Interviewer: The binder covers a mostly helical surface, plus the strand beside it, on a STAS/SEC14 domain-containing protein from Myxococcales.

The target sequence is: MTLWYFPGERIVRHEMHQYPGRETLEQVLMCGLELMREKGATKWLSDDRAGGALPRSHHEWGQNIWAPQAIAAGWRYWALLPPAEAIGNANMNRLVEVYAAKGVTAQIFREVGSAYRWLCQADAPAQKRSVRSG

The starting nanobody, numbered sequentially along its chain, is: QVQLVESGGGLVQAGGSLRLSCAASGYTSSIYAVGWYRQAPGKERELVAGIFLRSGNTYYADSVKGRFTISRDNAKNTVYLQMNSLKPEDTAVYYCAAVLDIRSLELYWGQGTQVTVSS

Computed backbone of the complex, before any changes:
């Protein structure tokens, strides 16, 4: 499992090469959270394509322990690349809705390039948010 | 290489206290974070508490908040877990683990120390 930081866009990315076990995954995610604090990052890219299905207990840990601290640190945008068997899953749509309710704009991707481009533009000002004629 | 040695485990009555130590040796300047984990018989290993050595920021599992305190002594390259108001449910082998470099996020584990809380 590898943790990346992209300083130009202030994106933290994790990449699973295989499921590393719960202890390693949780520690790496806490390290990435500390990196978000240090760098003022608001954007996270989860590359779980090689990780397989995560245990339900990990999902609960993420919601109850990791996510509140990440949101307090300024997390706002989440790009997720799930394992291929999870794409289109109703649980993924529910996950997006759960995090939207917490103020985190989330989206699911199949390719890392698309996820990265989306994160690069996620906080760009609406260039023409003019309301002059309306 | 980094080596971690836990100490301070033992038998204690419910409501009592213990202080665990995680002494680090070797390339200790590369340690980014230290975590305490525990594993009870028949259960998965779980995160208990962690500390980031540069910032001093800490985090805790909900089950131990308010009872356990993680701290560091930079001069001794040692991380402590103060465990107060111990319950039988805290009975486990306690392990410390280190994250060395944020880029290669391998955990380096100690051998573990047994904590047993009698009812």
């Amino acid at each position: 499992m590898t943790l990346w930081y992209f300083p130009g866009e202030r994106i933290v990315r994790h990449e699973m090469h295989q499921y590393p076990g719960r202890e390693t995954l949780e520690q790496v995610l806490m390290c990435g959270l500390e990196l978000m604090r240090e760098k003022g990052a608001t954007k996270w890219l989860s590359d779980d394509r090689a990780g397989g299905a995560l245990p339900r207990s990990h999902h609960e840990w993420g919601q109850n322990i990791w996510a509140p601290q990440a949101i307090a640190a300024g997390w706002r945008y989440w790009a997720l690349l799930p394992p291929a068997e999870a794409i289109g899953n109703a649980n993924m749509n529910r996950l997006v809705e759960v995090y939207a309710a917490k103020g985190v704009t989330a989206q699911i991707f199949r390719e890392v390039g698309s996820a990265y481009r989306w994160l690069c533009q996620a906080d760009a000002p609406a260039q023409k948010r003019s309301v002059r004629s309306g | 290489q980094v080596q971690l040695v836990e100490s301070g485990g033992g038998l204690v009555q419910a409501g009592g206290s213990l202080r665990l130590s995680c002494a680090a040796s070797g390339y200790t300047s590369s340690i980014y974070a230290v975590g305490w984990y525990r594993q009870a018989p028949g259960k998965e290993r779980e995160l208990v508490a962690g500390i980031f050595l540069r910032s001093g920021n800490t985090y805790y599992a909900d089950s131990v908040k308010g009872r356990f305190t993680i701290s560091r002594d930079n001069a001794k390259n040692t991380v402590y877990l103060q465990m107060n108001s111990l319950k039988p449910e805290d009975t486990a082998v306690y392990y410390c683990a280190a994250v060395l470099d944020i880029r290669s996020l391998e955990l380096y584990w100690g051998q573990g120390t047994q904590v047993t809380v009698s009812s």

What kind of evidence is there?

Designer: Every structure and every effect on binding is computed, not measured. Replacements are always in the nanobody, and the residues they touch are the target's. Each variant is compared with the incumbent, the best design so far.

Interviewer: Take Tyr32 to Lys in CDR1, with Phe52 to Lys in CDR2.

Designer: Tyr32 touches Cys31 and hydrogen-bonds to Glu38, while Phe52 rests on Met30, Cys31 and Glu34. Computed binding goes down sharply, and the variant has no reliable placement. Lysines probably replace these rings poorly, though their effects cannot be separated.

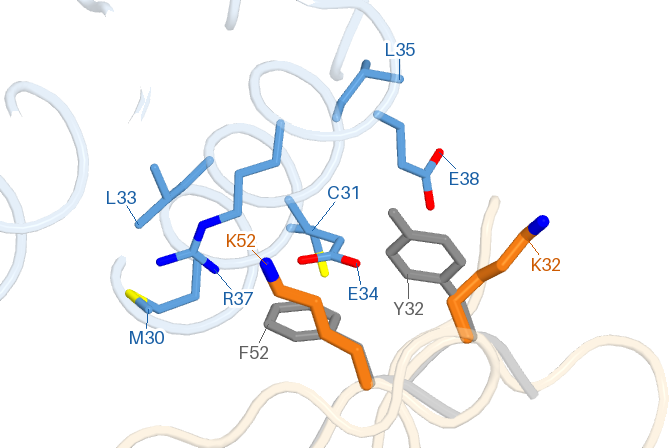
Tyr32 to Lys and Phe52 to Lys, overlaid on the earlier pose near Met30, Cys31, Glu34 and Glu38, with old side chains gray, new ones orange and target residues blue. The close-ups each come from a single predicted structure, whose polar contacts are dashed; the discussion ignores those that don't recur across predictions.

Interviewer: What about Leu105 to Gly, in CDR3?

Designer: Leu105 lies against Leu3 and Val28. Predicted affinity rises greatly, making this the incumbent. Glycine only grazes Thr24 and Val28, so new contacts don't explain it. The loop may need room or backbone freedom here.

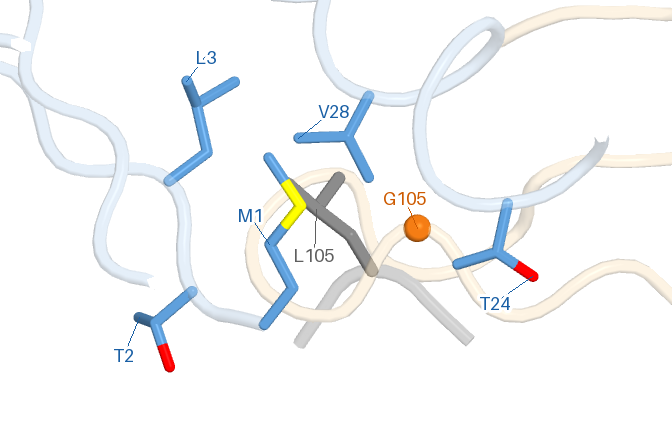
Leu105 to Gly, near Leu3, Thr24 and Val28.

Interviewer: And Gly105 to Arg?

Designer: Giving up that light touch on Thr24 and Val28, the variant comes out far behind in the prediction. Its position on the target is uncertain; a long, charged side chain plausibly doesn't fit.

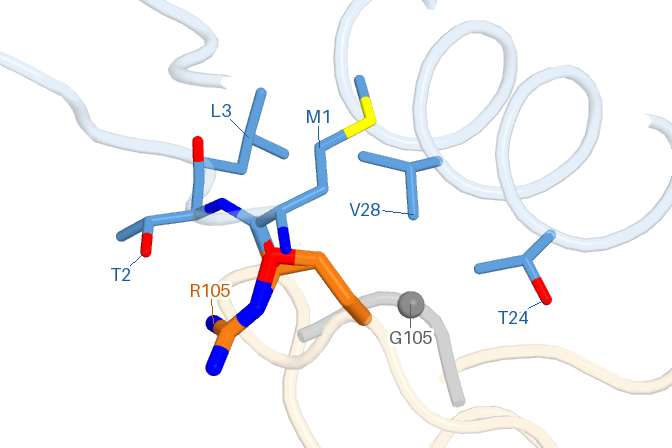
Gly105 to Arg, near Thr24 and Val28.

Interviewer: How about Gly35 to Ser in CDR1, with Glu106 to Lys in CDR3?

Designer: Neither original residue has a steady contact. Computed binding goes up, and both replacements are kept. Ser35 brushes Gln27, Lys106 makes no lasting contact, and the binder's Tyr37 gains a hydrogen bond to Glu26, though its Arg45 loses a salt bridge to Glu23. Either replacement could be responsible.

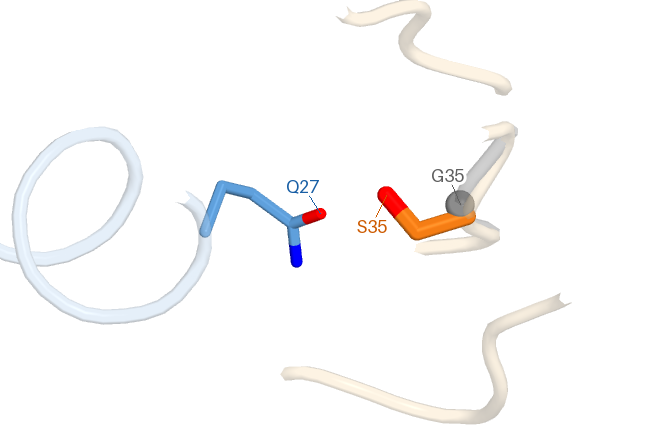
Gly35 to Ser, beside Gln27.

Interviewer: What happens with Arg103 to Tyr and Leu107 to Val, both in CDR3?

Designer: Arg103 hydrogen-bonds to Leu3, backbone to backbone, and Leu107 covers Glu23, Thr24 and Gln27. Predicted affinity is essentially unchanged, so the incumbent stays. Tyr103 keeps the backbone bond and leans on Leu3 and Trp4. Val107 misses Glu23, and the binder's Tyr37 and Tyr59 lose hydrogen bonds to Gln27, so gains and losses may cancel.

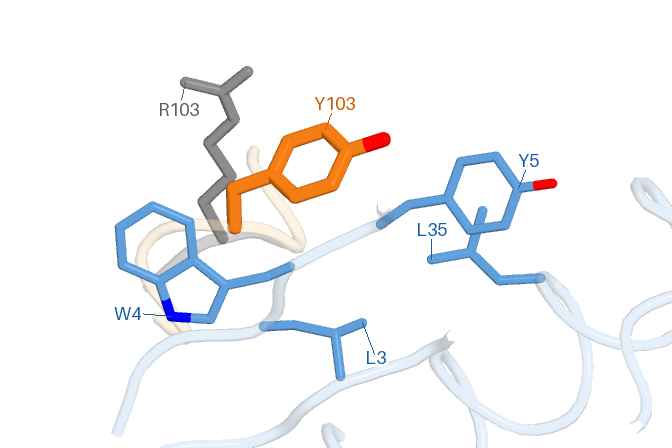
Arg103 to Tyr, near Leu3 and Trp4.

Interviewer: And Arg54 to Leu in CDR2, with Gly105 to Pro?

Designer: Arg54 forms a salt bridge with Glu38; Gly105 skims Met1, Thr24 and Val28. The pair comes out behind in the prediction. Leu54 holds no contact, while Pro105 presses on Val28. The lost charge or a stiffer loop could be the cost.

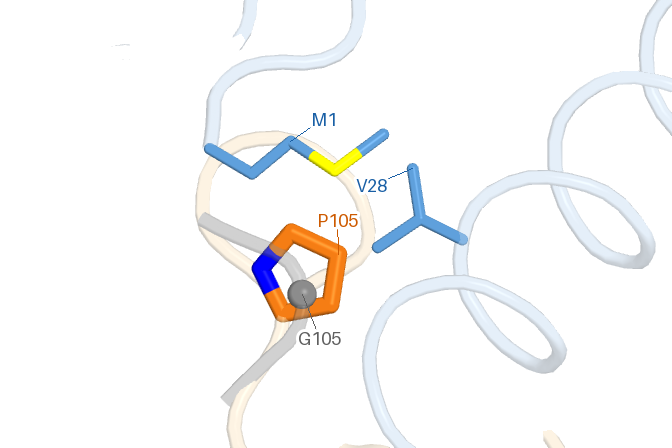
Gly105 to Pro, near Met1 and Val28.

Interviewer: What does Phe52 to Leu do?

Designer: It removes the ring over Met30, Cys31 and Glu34. Predicted affinity falls steeply, with no dependable binding arrangement. Being hydrophobic is apparently not enough here.

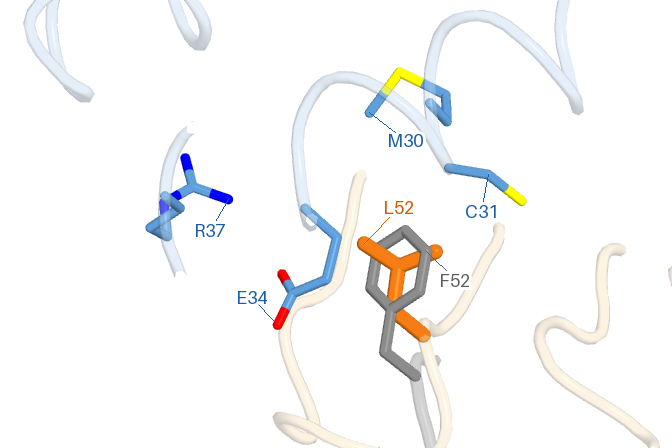
Phe52 to Leu, near Met30, Cys31 and Glu34.

Interviewer: Consider Arg103 to Leu with Gly105 to Glu.

Designer: Arg103 has its backbone bond to Leu3, and Gly105 only faint contacts. Computed binding goes down a long way. Glu105 touches Met1 and hydrogen-bonds to its backbone, but Leu103 loses the bond to Leu3 and hardly reaches it. The loop may be pushed off the strand.

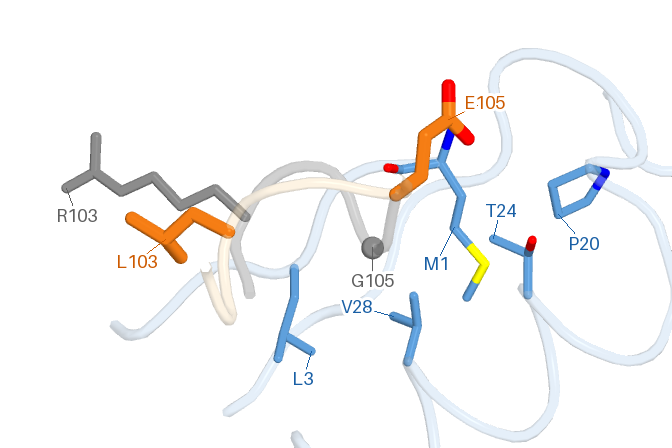
Arg103 to Leu and Gly105 to Glu, near Met1, Leu3 and Val28.

Interviewer: And Ile102 to Val with Ser104 to His, in the same loop?

Designer: Ile102 nestles against Leu3, Cys31 and Leu35, and Ser104 grazes Met1. The variant comes out level in the prediction and is not kept. Val102 retains only Cys31, and His104 still just grazes Met1. The contacts don't explain why the lost packing is tolerated.

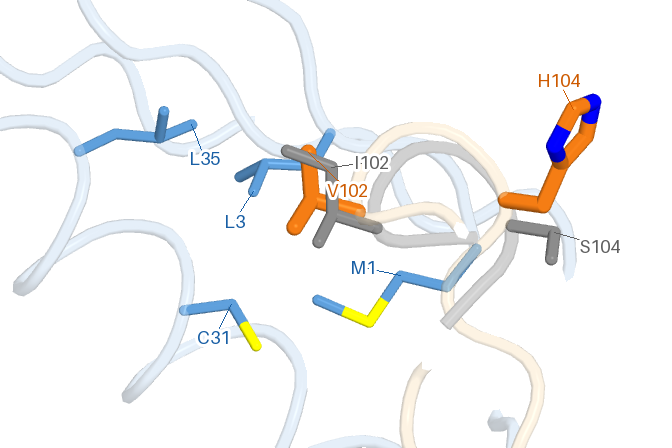
Ile102 to Val and Ser104 to His, near Met1, Leu3, Cys31 and Leu35.

Interviewer: What about Asn57 to Lys, in CDR2?

Designer: Asn57 sits against Glu34 and hydrogen-bonds to it. Predicted affinity falls. Lysine lies against Arg37 instead, probably trading a useful bond for repulsion between positive charges.

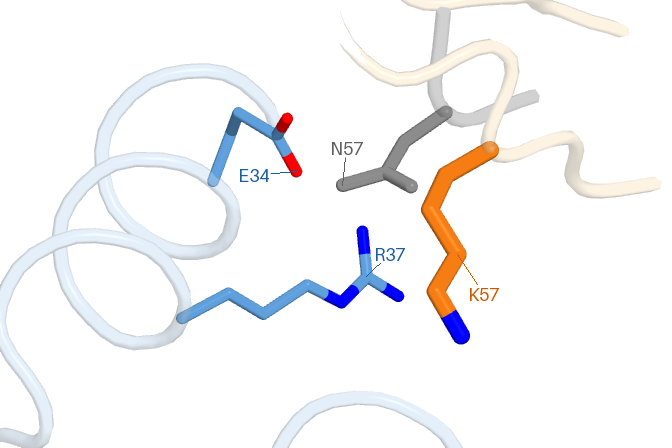
Asn57 to Lys, near Glu34 and Arg37.

Interviewer: How do Tyr32 to Asn and Ser35 to Gly fare?

Designer: Tyr32 rests on Cys31 and Glu34, and Ser35 brushes Gln27. Together the replacements come out far behind in the prediction. Neither new residue holds a contact, and the binder's Tyr37 loses its bond to Glu26. That bond arrived with Ser35, hinting that serine supports it, but losing the ring may matter too.

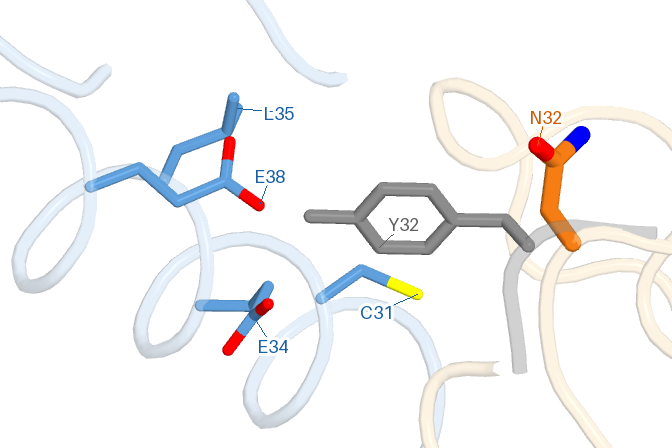
Tyr32 to Asn, near Cys31, Glu34 and Glu38.

Interviewer: And Tyr59 to Val, in CDR2?

Designer: Tyr59 hydrogen-bonds to Gln27 and lies on Met30. Computed binding goes down. Valine keeps Met30 and adds Gln69, but has no hydroxyl for Gln27, which likely costs more than the extra packing returns.

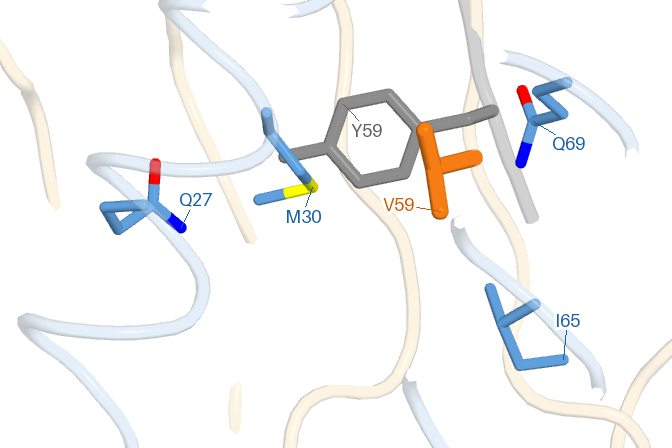
Tyr59 to Val, near Gln27, Met30 and Gln69.

Interviewer: What about Ala33 to Tyr in CDR1, with Val99 to Ile in CDR3?

Designer: Ala33 has no steady contact, and Val99 touches Gln27 and Cys31. Predicted affinity falls heavily. Tyr33 meets Gln27, Met30 and Cys31, and Ile99 adds Val28, yet the binder's Tyr59 loses its bond to Gln27. The combined bulk may crowd the helix.

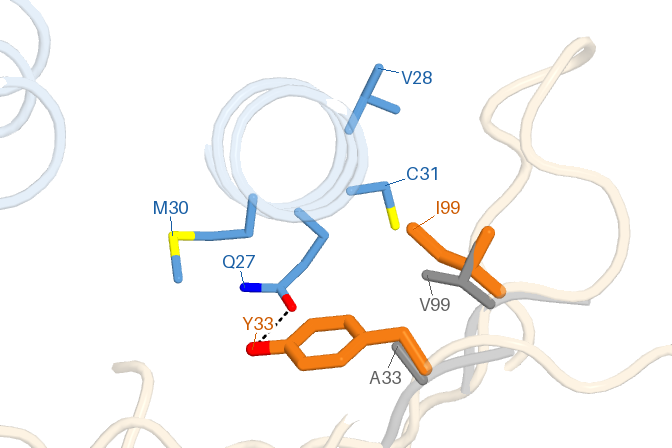
Ala33 to Tyr and Val99 to Ile, near Gln27, Val28, Met30 and Cys31.

Interviewer: And Arg54 to Lys with Arg103 to His?

Designer: The arginines provide the salt bridge to Glu38 and the backbone bond to Leu3, respectively. This variant comes out ahead in the prediction and becomes the incumbent. Lys54 has no steady partner. His103 keeps the backbone bond, adds another hydrogen bond to Leu3's backbone, and settles against Thr2 and Trp4. A closer fit to the strand is plausible, though neither replacement is isolated.

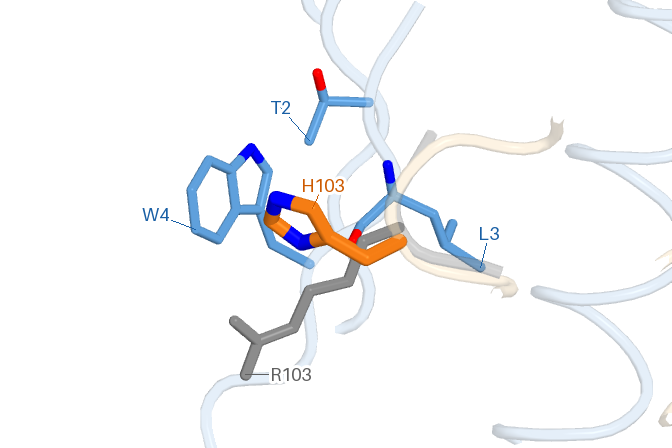
Arg103 to His, near Thr2, Leu3 and Trp4.

Interviewer: Take Tyr59 to Ile with Ile102 to Val.

Designer: Tyr59 engages Gln27 and Met30; Ile102 touches Leu3, Cys31 and Leu35. Computed binding goes down. Ile59 reaches Met30, Ile65 and Gln69 but cannot hydrogen-bond to Gln27, and Val102 keeps only Cys31. Since Val102 was tolerated in an earlier pairing, the missing tyrosine is the likelier cause.

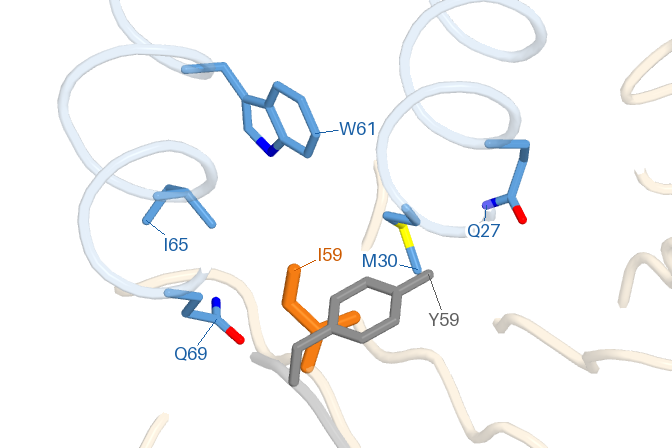
Tyr59 to Ile, near Gln27, Met30, Ile65 and Gln69.

Interviewer: How about Ser55 to Asp in CDR2, with Ser104 to Leu?

Designer: Ser55 hydrogen-bonds to Glu34, while Ser104 skims Met1. In the prediction, the variant comes out far behind. Asp55 puts negative charge near Glu34 and Glu38. Leu104 meets Leu3, while the binder's Ile102 loses Leu3 and Cys31. Repulsion and displacement could both contribute.

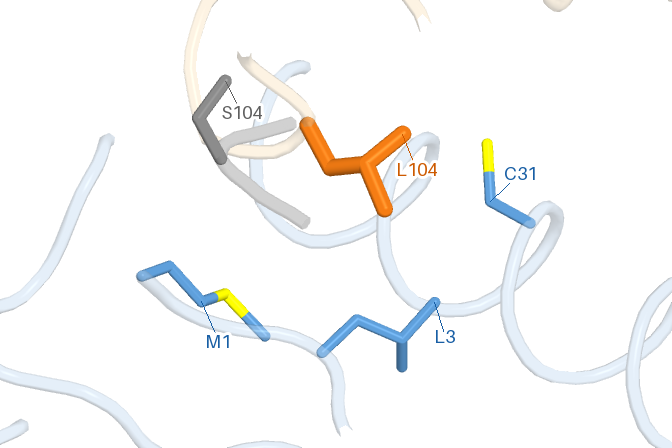
Ser104 to Leu, near Met1, Leu3 and Cys31.

Interviewer: What does Phe52 to Leu do in this incumbent?

Designer: The ring still spans Met30, Cys31 and Glu34. Predicted affinity again falls sharply. Leucine keeps Met30 and Glu34 but misses Cys31, and the binder's Tyr32 loses its bond to Glu38. The broad, flat ring seems to fit this helix better.

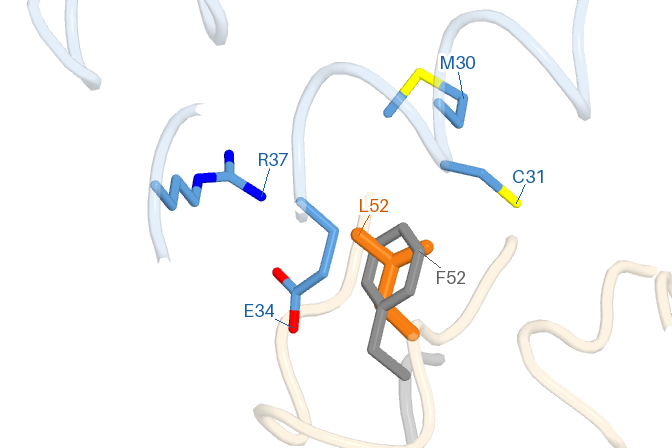
Phe52 to Leu, beside Met30, Cys31 and Glu34.

Interviewer: And Ser104 to Thr with Gly105 to Asp?

Designer: Ser104 lightly touches Met1, and Gly105 grazes Thr24 and Val28. Computed binding goes down greatly. Thr104 holds no contact. Asp105 hydrogen-bonds to Met1's backbone and touches Thr24, but the binder's His103 loses Thr2 and its backbone-to-backbone bond with Leu3. As with Glu105, the strand pairing may be disturbed.

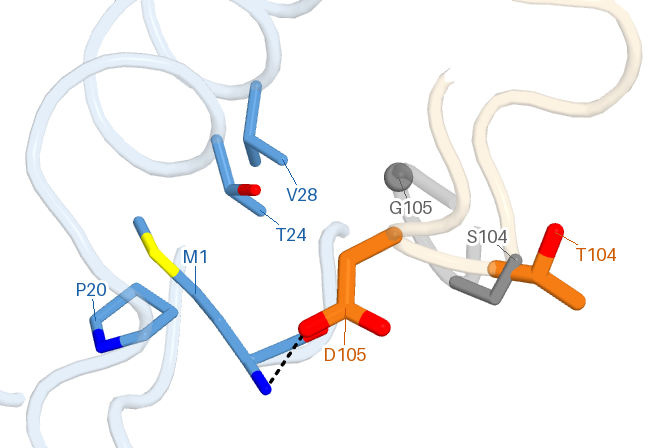
Ser104 to Thr and Gly105 to Asp, near Met1, Thr24 and Val28.

Interviewer: Which design is best overall?

Designer: The one carrying Gly35 to Ser, Arg54 to Lys, Arg103 to His, Leu105 to Gly and Glu106 to Lys. It comes out far ahead of the start in the prediction, with a confidently modelled interface.

Its sequence is: QVQLVESGGGLVQAGGSLRLSCAASGYTSSIYAVSWYRQAPGKERELVAGIFLKSGNTYYADSVKGRFTISRDNAKNTVYLQMNSLKPEDTAVYYCAAVLDIHSGKLYWGQGTQVTVSS

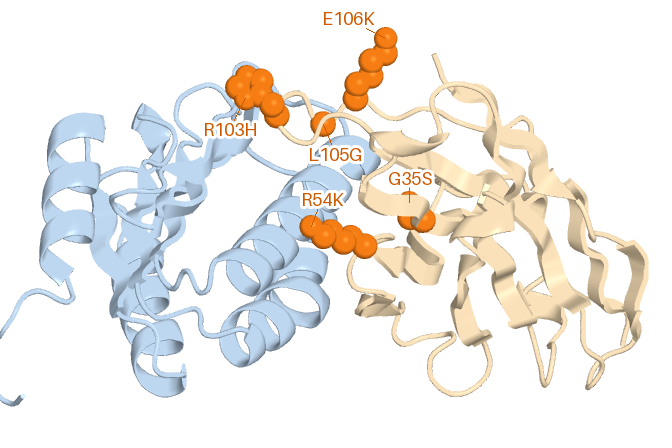
The final complex, with the target pale blue, the binder pale orange and side chains differing from the start as orange spheres.

Interviewer: So what does this target want from a binder?

Designer: The predictions favor aromatic cover around the target's Cys31, from the binder's Phe52 and probably Tyr32, with Val99 and Ile102 packing alongside. They favor hydrogen-bonding side chains: Ser35, Tyr37 and Tyr59 for the target's Gln27, and Ser55 and Asn57 for its Glu34. In the nanobody framework, Glu44 pairs with the target's Arg22 and Trp109 covers its Glu23, though neither is varied.

In CDR3, the predictions favor Gly105 and an intact backbone bond from position 103 to the target's Leu3, with histidine there in the best design. They argue against a side chain at 105, lysine near the target's Arg37 and, less certainly, negative charge at 55 or added bulk at 33 and 99 together. Extra contacts tend not to pay when they displace existing hydrogen bonds.